Review of a nanobody design against a Streptomyces DUF952 domain-containing protein

The starting design is a nanobody (VHH) that sits with all three CDR loops against a DUF952 domain-containing protein from Streptomyces. None of the binders here has been made or tested; the structures and binding effects are all computed.

Target sequence: MLYHVVALGNWLADAHLPYAPASLAKDGSVHCSPSEEATLAAATRFHGGVTGPLVALLIDETRLDASVKWVAPAPGSPLAQAPGALFPRVLGPVNRDAVVGLMEIVRDEDGRARELVPRN

Starting nanobody sequence: EVKLVESGGGLVQPGGSLRLSCAASGFTGPIYMMGWYRQTPGKQRDLVADISLLGGTKYGDSVKGRFTISRDNTKNTVYLQMNSLKPEDTAVYYCAASDLWNPNKKYWGQGTQVTVSS

Numbering runs sequentially along each chain and follows no antibody scheme. CDR1 and CDR2 cover a helix and loop near the target's N-terminus. Binder Y32 rests against target W11 and L12, and binder L53 and L54 also meet L12. Target H16, in the loop, lies against binder M33 and K58 and forms a hydrogen bond with binder D50.

CDR3 lies along a strand near the target's C-terminus. Binder W101 contacts target V55, L102, M103, E104, R119 and N120, and makes a backbone-to-backbone hydrogen bond with target L102. Binder P103 covers target V99 through L102, while binder N104 touches target V100 and hydrogen-bonds to R63. This design is the current lead at the outset.

Introducing Y32K into the binder sharply lowers its predicted affinity for the target. The CDR1 tyrosine lies against target W11 and L12, whereas the lysine candidate cannot be placed reliably. A flexible, charged side chain is probably a poor substitute for a ring on this nonpolar patch of helix.

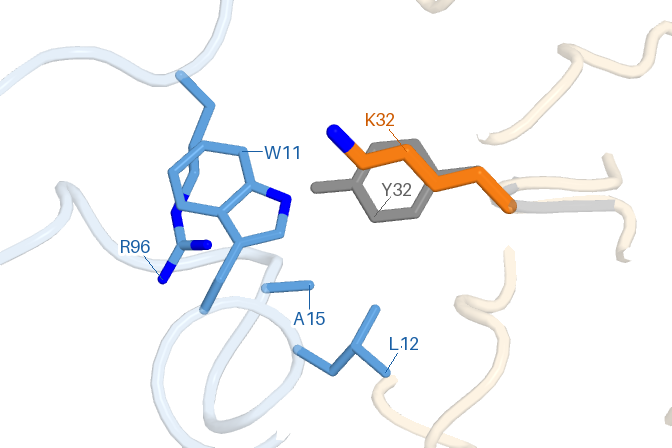
Y32K is overlaid on the earlier design's pose, with the old side chain in gray, the new one in orange and target W11, L12, A15 and R96 in blue. The close-ups each come from a single predicted structure, whose polar contacts are dashed; some don't hold up in repeat predictions, and the text doesn't count them.

The combined effect of D50G, L54I and L100I on predicted binding is strongly unfavorable. In the current lead, D50 bonds to target H16, L54 meets target L12, and CDR3 residue L100 grazes target L8, L12 and L102. Glycine removes a hydrogen-bonding side chain, and each isoleucine moves a branch closer to the backbone. With no dependable model of the complex, the loss cannot be assigned to any one replacement.

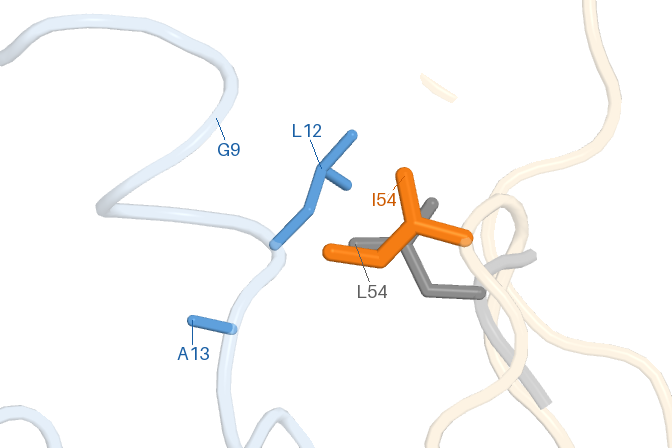
L54I is shown beside target G9, L12 and A13.

Comparing N102L with the current lead gives the predicted binding advantage to the candidate. The CDR3 asparagine only brushes target V100, R119 and N120. Leucine settles against N120, and binder N104 gains contact with target D97. A nonpolar side chain seems to fit this spot more closely than an amide with no evident bonding partner. N102L is carried forward.

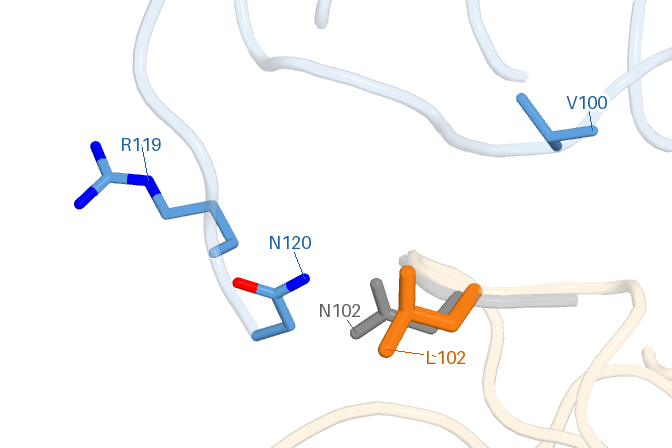
N102L is shown with target V100, R119 and N120.

After S52L, K58H and L100I together, the modelled interface is plausibly much less stable. Beforehand, S52 lightly touches target A15 and H16, K58 lies against H16, and L100 now rests on target L8. The candidate has no trustworthy pose, so contacts cannot explain the result. L100I has appeared in both combinations so far, which makes it suspect without isolating it.

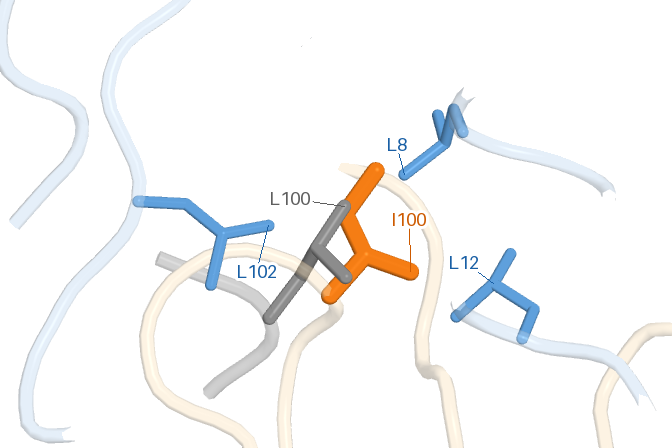
L100I is shown among target L8, L12 and L102.

The G56S candidate is predicted to bind about as well as the current lead. The CDR2 glycine hardly reaches target H16, while serine forms a hydrogen bond to it. Such a bond may do little more than repay the cost of displacing water from both partners. The current lead is unchanged.

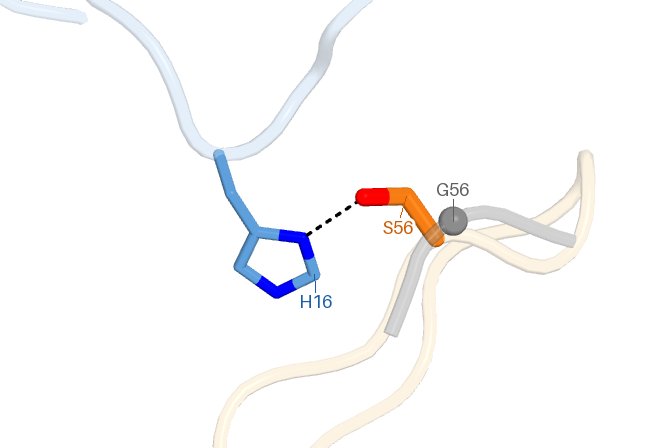
G56S is shown next to target H16.

Introducing S52Y raises the binder's predicted affinity. Where the small CDR2 serine skims target A15 and H16, tyrosine lies against both. Binder M33 loses its contact with H16, and binder D50 loses its hydrogen bond to the same residue. The broad ring apparently offers this target loop more than those interactions do. S52Y joins N102L in the current lead.

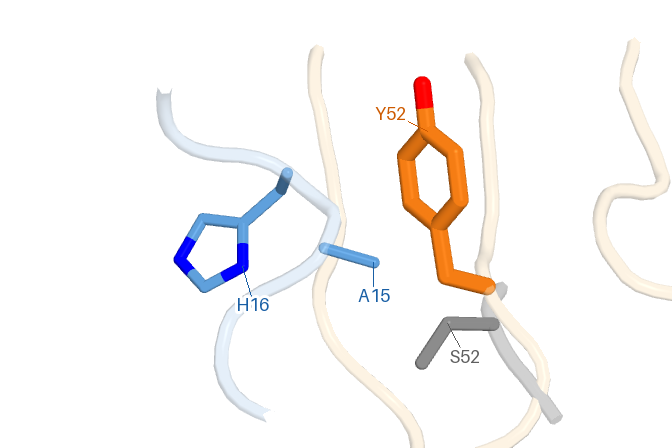
S52Y is shown with target A15 and H16.

The computed effect of P103L on binding is strongly unfavorable. In the current lead, this CDR3 proline sits on target V99, G101 and L102. Leucine contacts target W11, V99, V100 and L102 instead, but binder L100 comes away from target L8 and L102, and binder W101 loses its backbone hydrogen bond. Proline restricts the backbone, so it probably holds CDR3 in a shape that lets its neighbors engage.

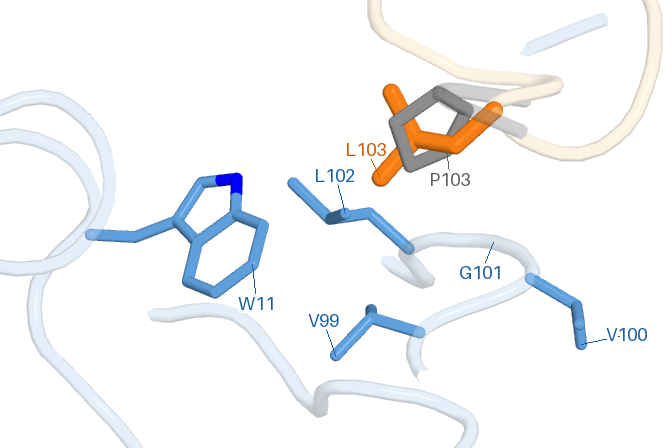
P103L is shown with target W11 and V99 through L102.

Between W101Y and the current lead, predicted binding favors the lead by a wide margin. Tyrosine keeps the backbone bond and still contacts target L102 and R119, but gives up tryptophan's contacts with V55, M103, E104 and N120. Binder L102 also separates from target N120. The site appears to need the full span of the indole, which a single aromatic ring cannot supply.

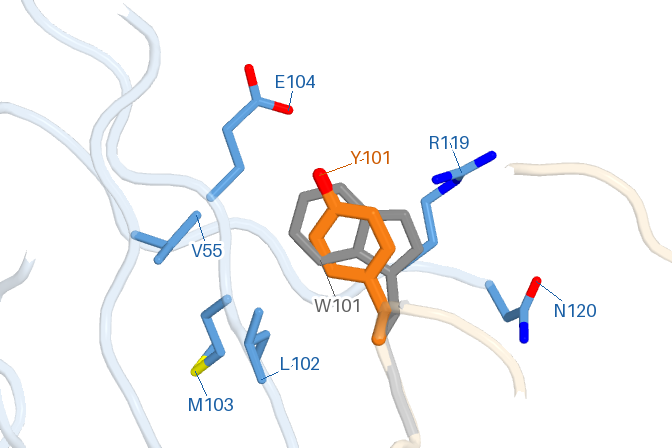
W101Y is shown with target V55, L102, M103, E104, R119 and N120.

After Y32Q, the modelled interface is plausibly less stable. Tyrosine by now covers target W11, L12 and A15, whereas glutamine makes only glancing contact with L12 and A15. Binder N104 also loses its contact with target D97, including a hydrogen bond to that residue's backbone. Taken with Y32K, this suggests that a flexible polar chain cannot replace the ring's flat surface.

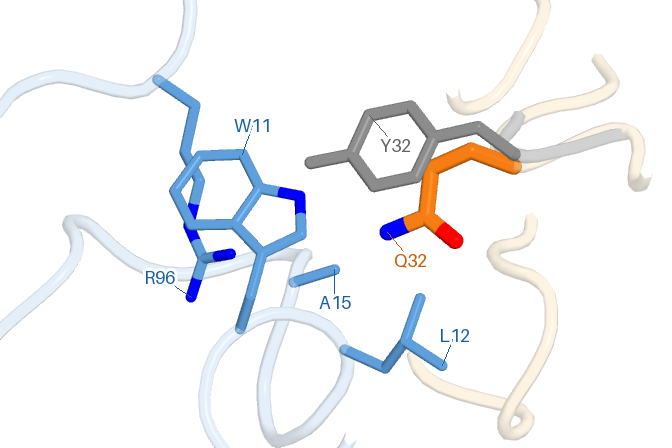
Y32Q is shown with target W11, L12, A15 and R96.

The candidate carrying Y52F, T57P and L100F is predicted to bind far worse. In the current lead, Y52 covers target A15 and H16, T57 just reaches H16, and L100 sits against target L8 and L102. No reliable pose emerges for the candidate. The missing hydroxyl, a proline constraining CDR2 or a bulkier residue in CDR3 could each contribute.

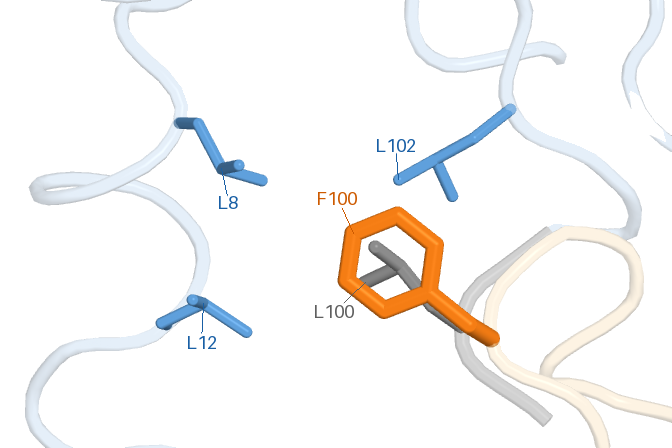
L100F is shown among target L8, L12 and L102.

Introducing P103W greatly lowers the expected affinity. Proline fits against target V99, G101 and L102, while the tryptophan candidate finds no convincing placement. As with leucine, a larger side chain and the loss of proline's restraint probably disturb the fit of CDR3 along the strand.

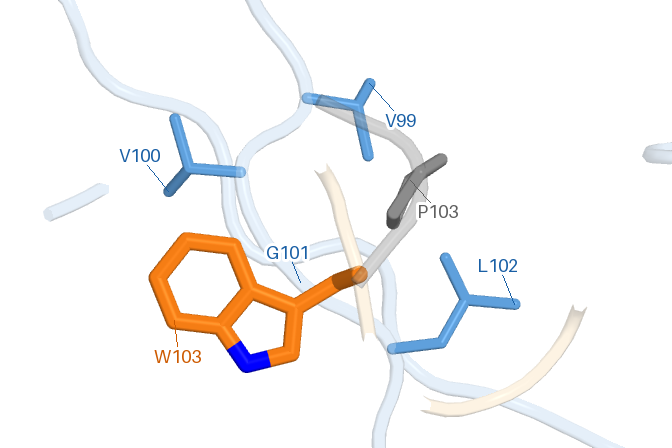
P103W is shown with target V99, V100, G101 and L102.

Together, Y52L, L54W and P103F have a strongly unfavorable effect on predicted binding. The original residues contact target A15 and H16, target L12, and target V99, G101 and L102, respectively. The new arrangement is too uncertain to interpret. Losing P103 could be enough, given the single replacements there, but the CDR2 changes may also matter.

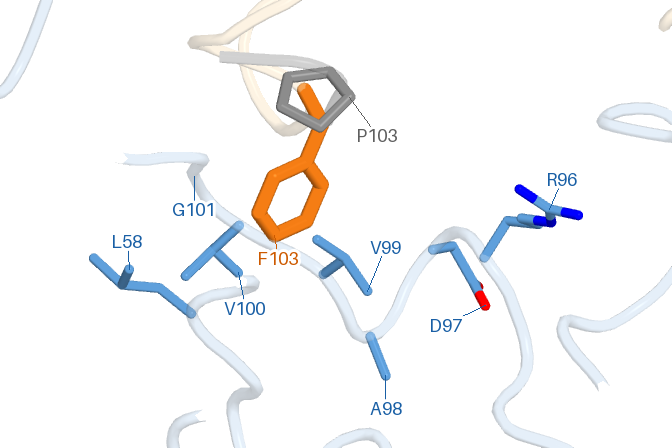
P103F is overlaid on the earlier design's pose, near target L58 and R96 through G101.

Against the current lead, the combination of G29S, M33A and G56S has the predicted binding advantage. In CDR1, G29 has no persistent target contact and S29 just brushes target R119, while neither methionine nor alanine at position 33 steadily touches the target. S56 both hydrogen-bonds to target H16 and rests against it, where glycine scarcely touches it. Binder L100 loses contact with target L102.

The closer engagement of target H16 is a possible explanation, but G56S alone was neutral before Y52 arrived. The gain could depend on that new neighbor or on indirect effects of the CDR1 replacements. All three are carried forward.

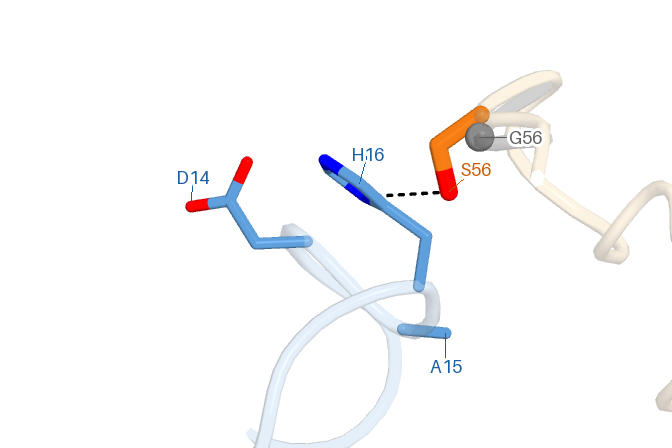
G56S is shown with target D14, A15 and H16.

After Y32F, L53I and L102V in the binder, the modelled interface is plausibly less stable. I53 and V102 keep their predecessors' contacts with target L12 and N120, respectively. F32 retains target L12 and A15 but loses W11. Elsewhere, binder L100 leaves target L8, and binder N104 loses its hold on target D97. The tyrosine hydroxyl may help position the ring, although the three replacements cannot be separated.

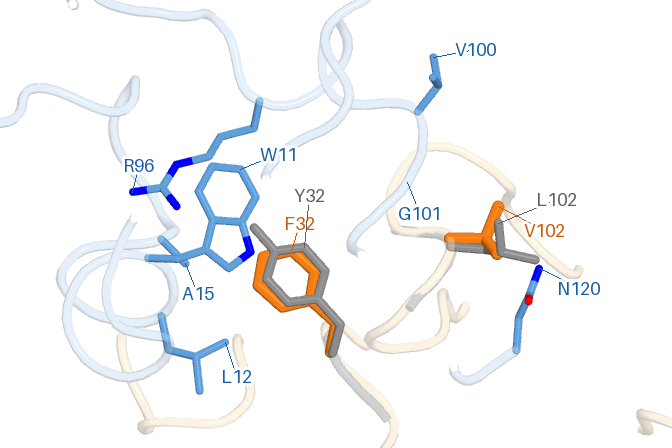
Binder replacements Y32F and L102V are shown with target W11, L12, A15, R96, V100, G101 and N120.

The N104G candidate is predicted to bind much the same as the current lead. The CDR3 asparagine touches target D97 and bonds to its backbone, whereas glycine makes a backbone-to-backbone hydrogen bond with target V100. Binder P103 gains contact with V100, and binder L100 loses target L8. These exchanges seem to balance, suggesting that the D97 interaction is replaceable. The current lead keeps N104.

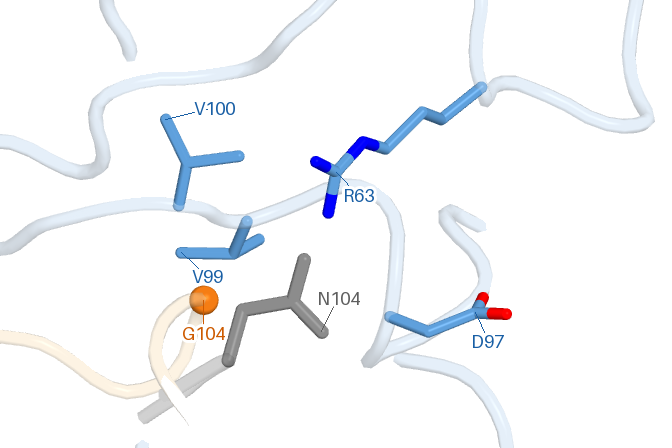
N104G is shown with target R63, D97, V99 and V100.

Introducing Y52M lowers the binder's predicted affinity. Like tyrosine, methionine contacts target A15 and H16. H16 even gains hydrogen bonds with binder D50 and the S56 backbone, along with contact from K58. However, binder Y32 loses target A15, and binder N104 no longer rests against target D97. The contacts do not clearly explain the decline, though a rigid ring may suit this loop better than a flexible chain. Y52 stays.

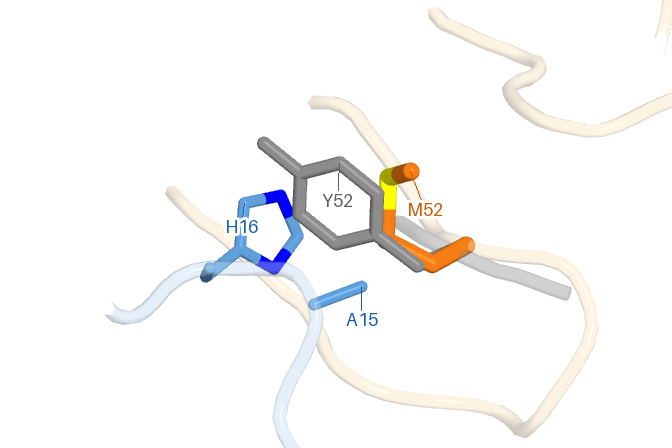
Y52M is shown with target A15 and H16.

The best design overall carries G29S, M33A, S52Y, G56S and N102L. It is predicted to bind far better than the starting nanobody, and its interface is modelled with confidence.

Final nanobody sequence: EVKLVESGGGLVQPGGSLRLSCAASGFTSPIYAMGWYRQTPGKQRDLVADIYLLGSTKYGDSVKGRFTISRDNTKNTVYLQMNSLKPEDTAVYYCAASDLWLPNKKYWGQGTQVTVSS

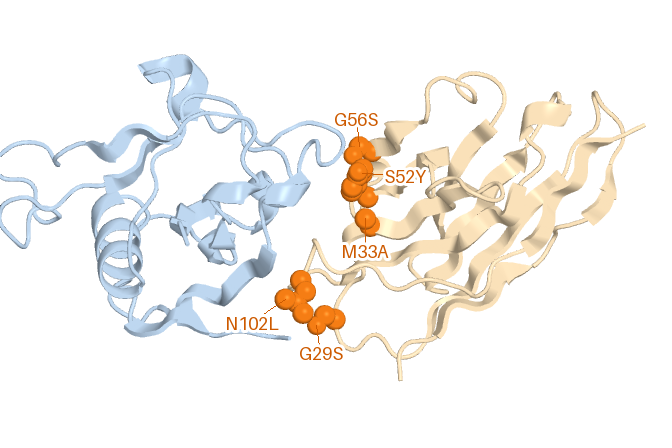
The whole final complex is shown with the target in pale blue, the binder in pale orange and the side chains that differ from the start as orange spheres.

The predictions favor a binder that covers both the target's C-terminal strand and its N-terminal helix and loop. Along the strand, they favor tryptophan at binder position 101 for its broad reach, alongside a backbone bond to target L102, and proline at 103, probably for loop shape. Leucine is preferred to asparagine at binder position 102, against target N120. Position 104 is more forgiving and accepts asparagine or glycine.

On the helix and loop, the predictions favor tyrosine at binder position 32 over target W11, L12 and A15, and tyrosine at 52 against A15 and H16. Serine at 56 adds a hydrogen bond to H16, though a gain appears only in company with G29S and M33A. Binder leucines 53 and 54 meet target L12, and leucine 100 meets target L8; these are reasonable to keep, although they were replaced only in combinations. The changes the predictions most clearly discourage are a smaller ring at 101, a bulky residue in place of P103, a charged or flexible polar side chain at 32, and giving up the ring at 52.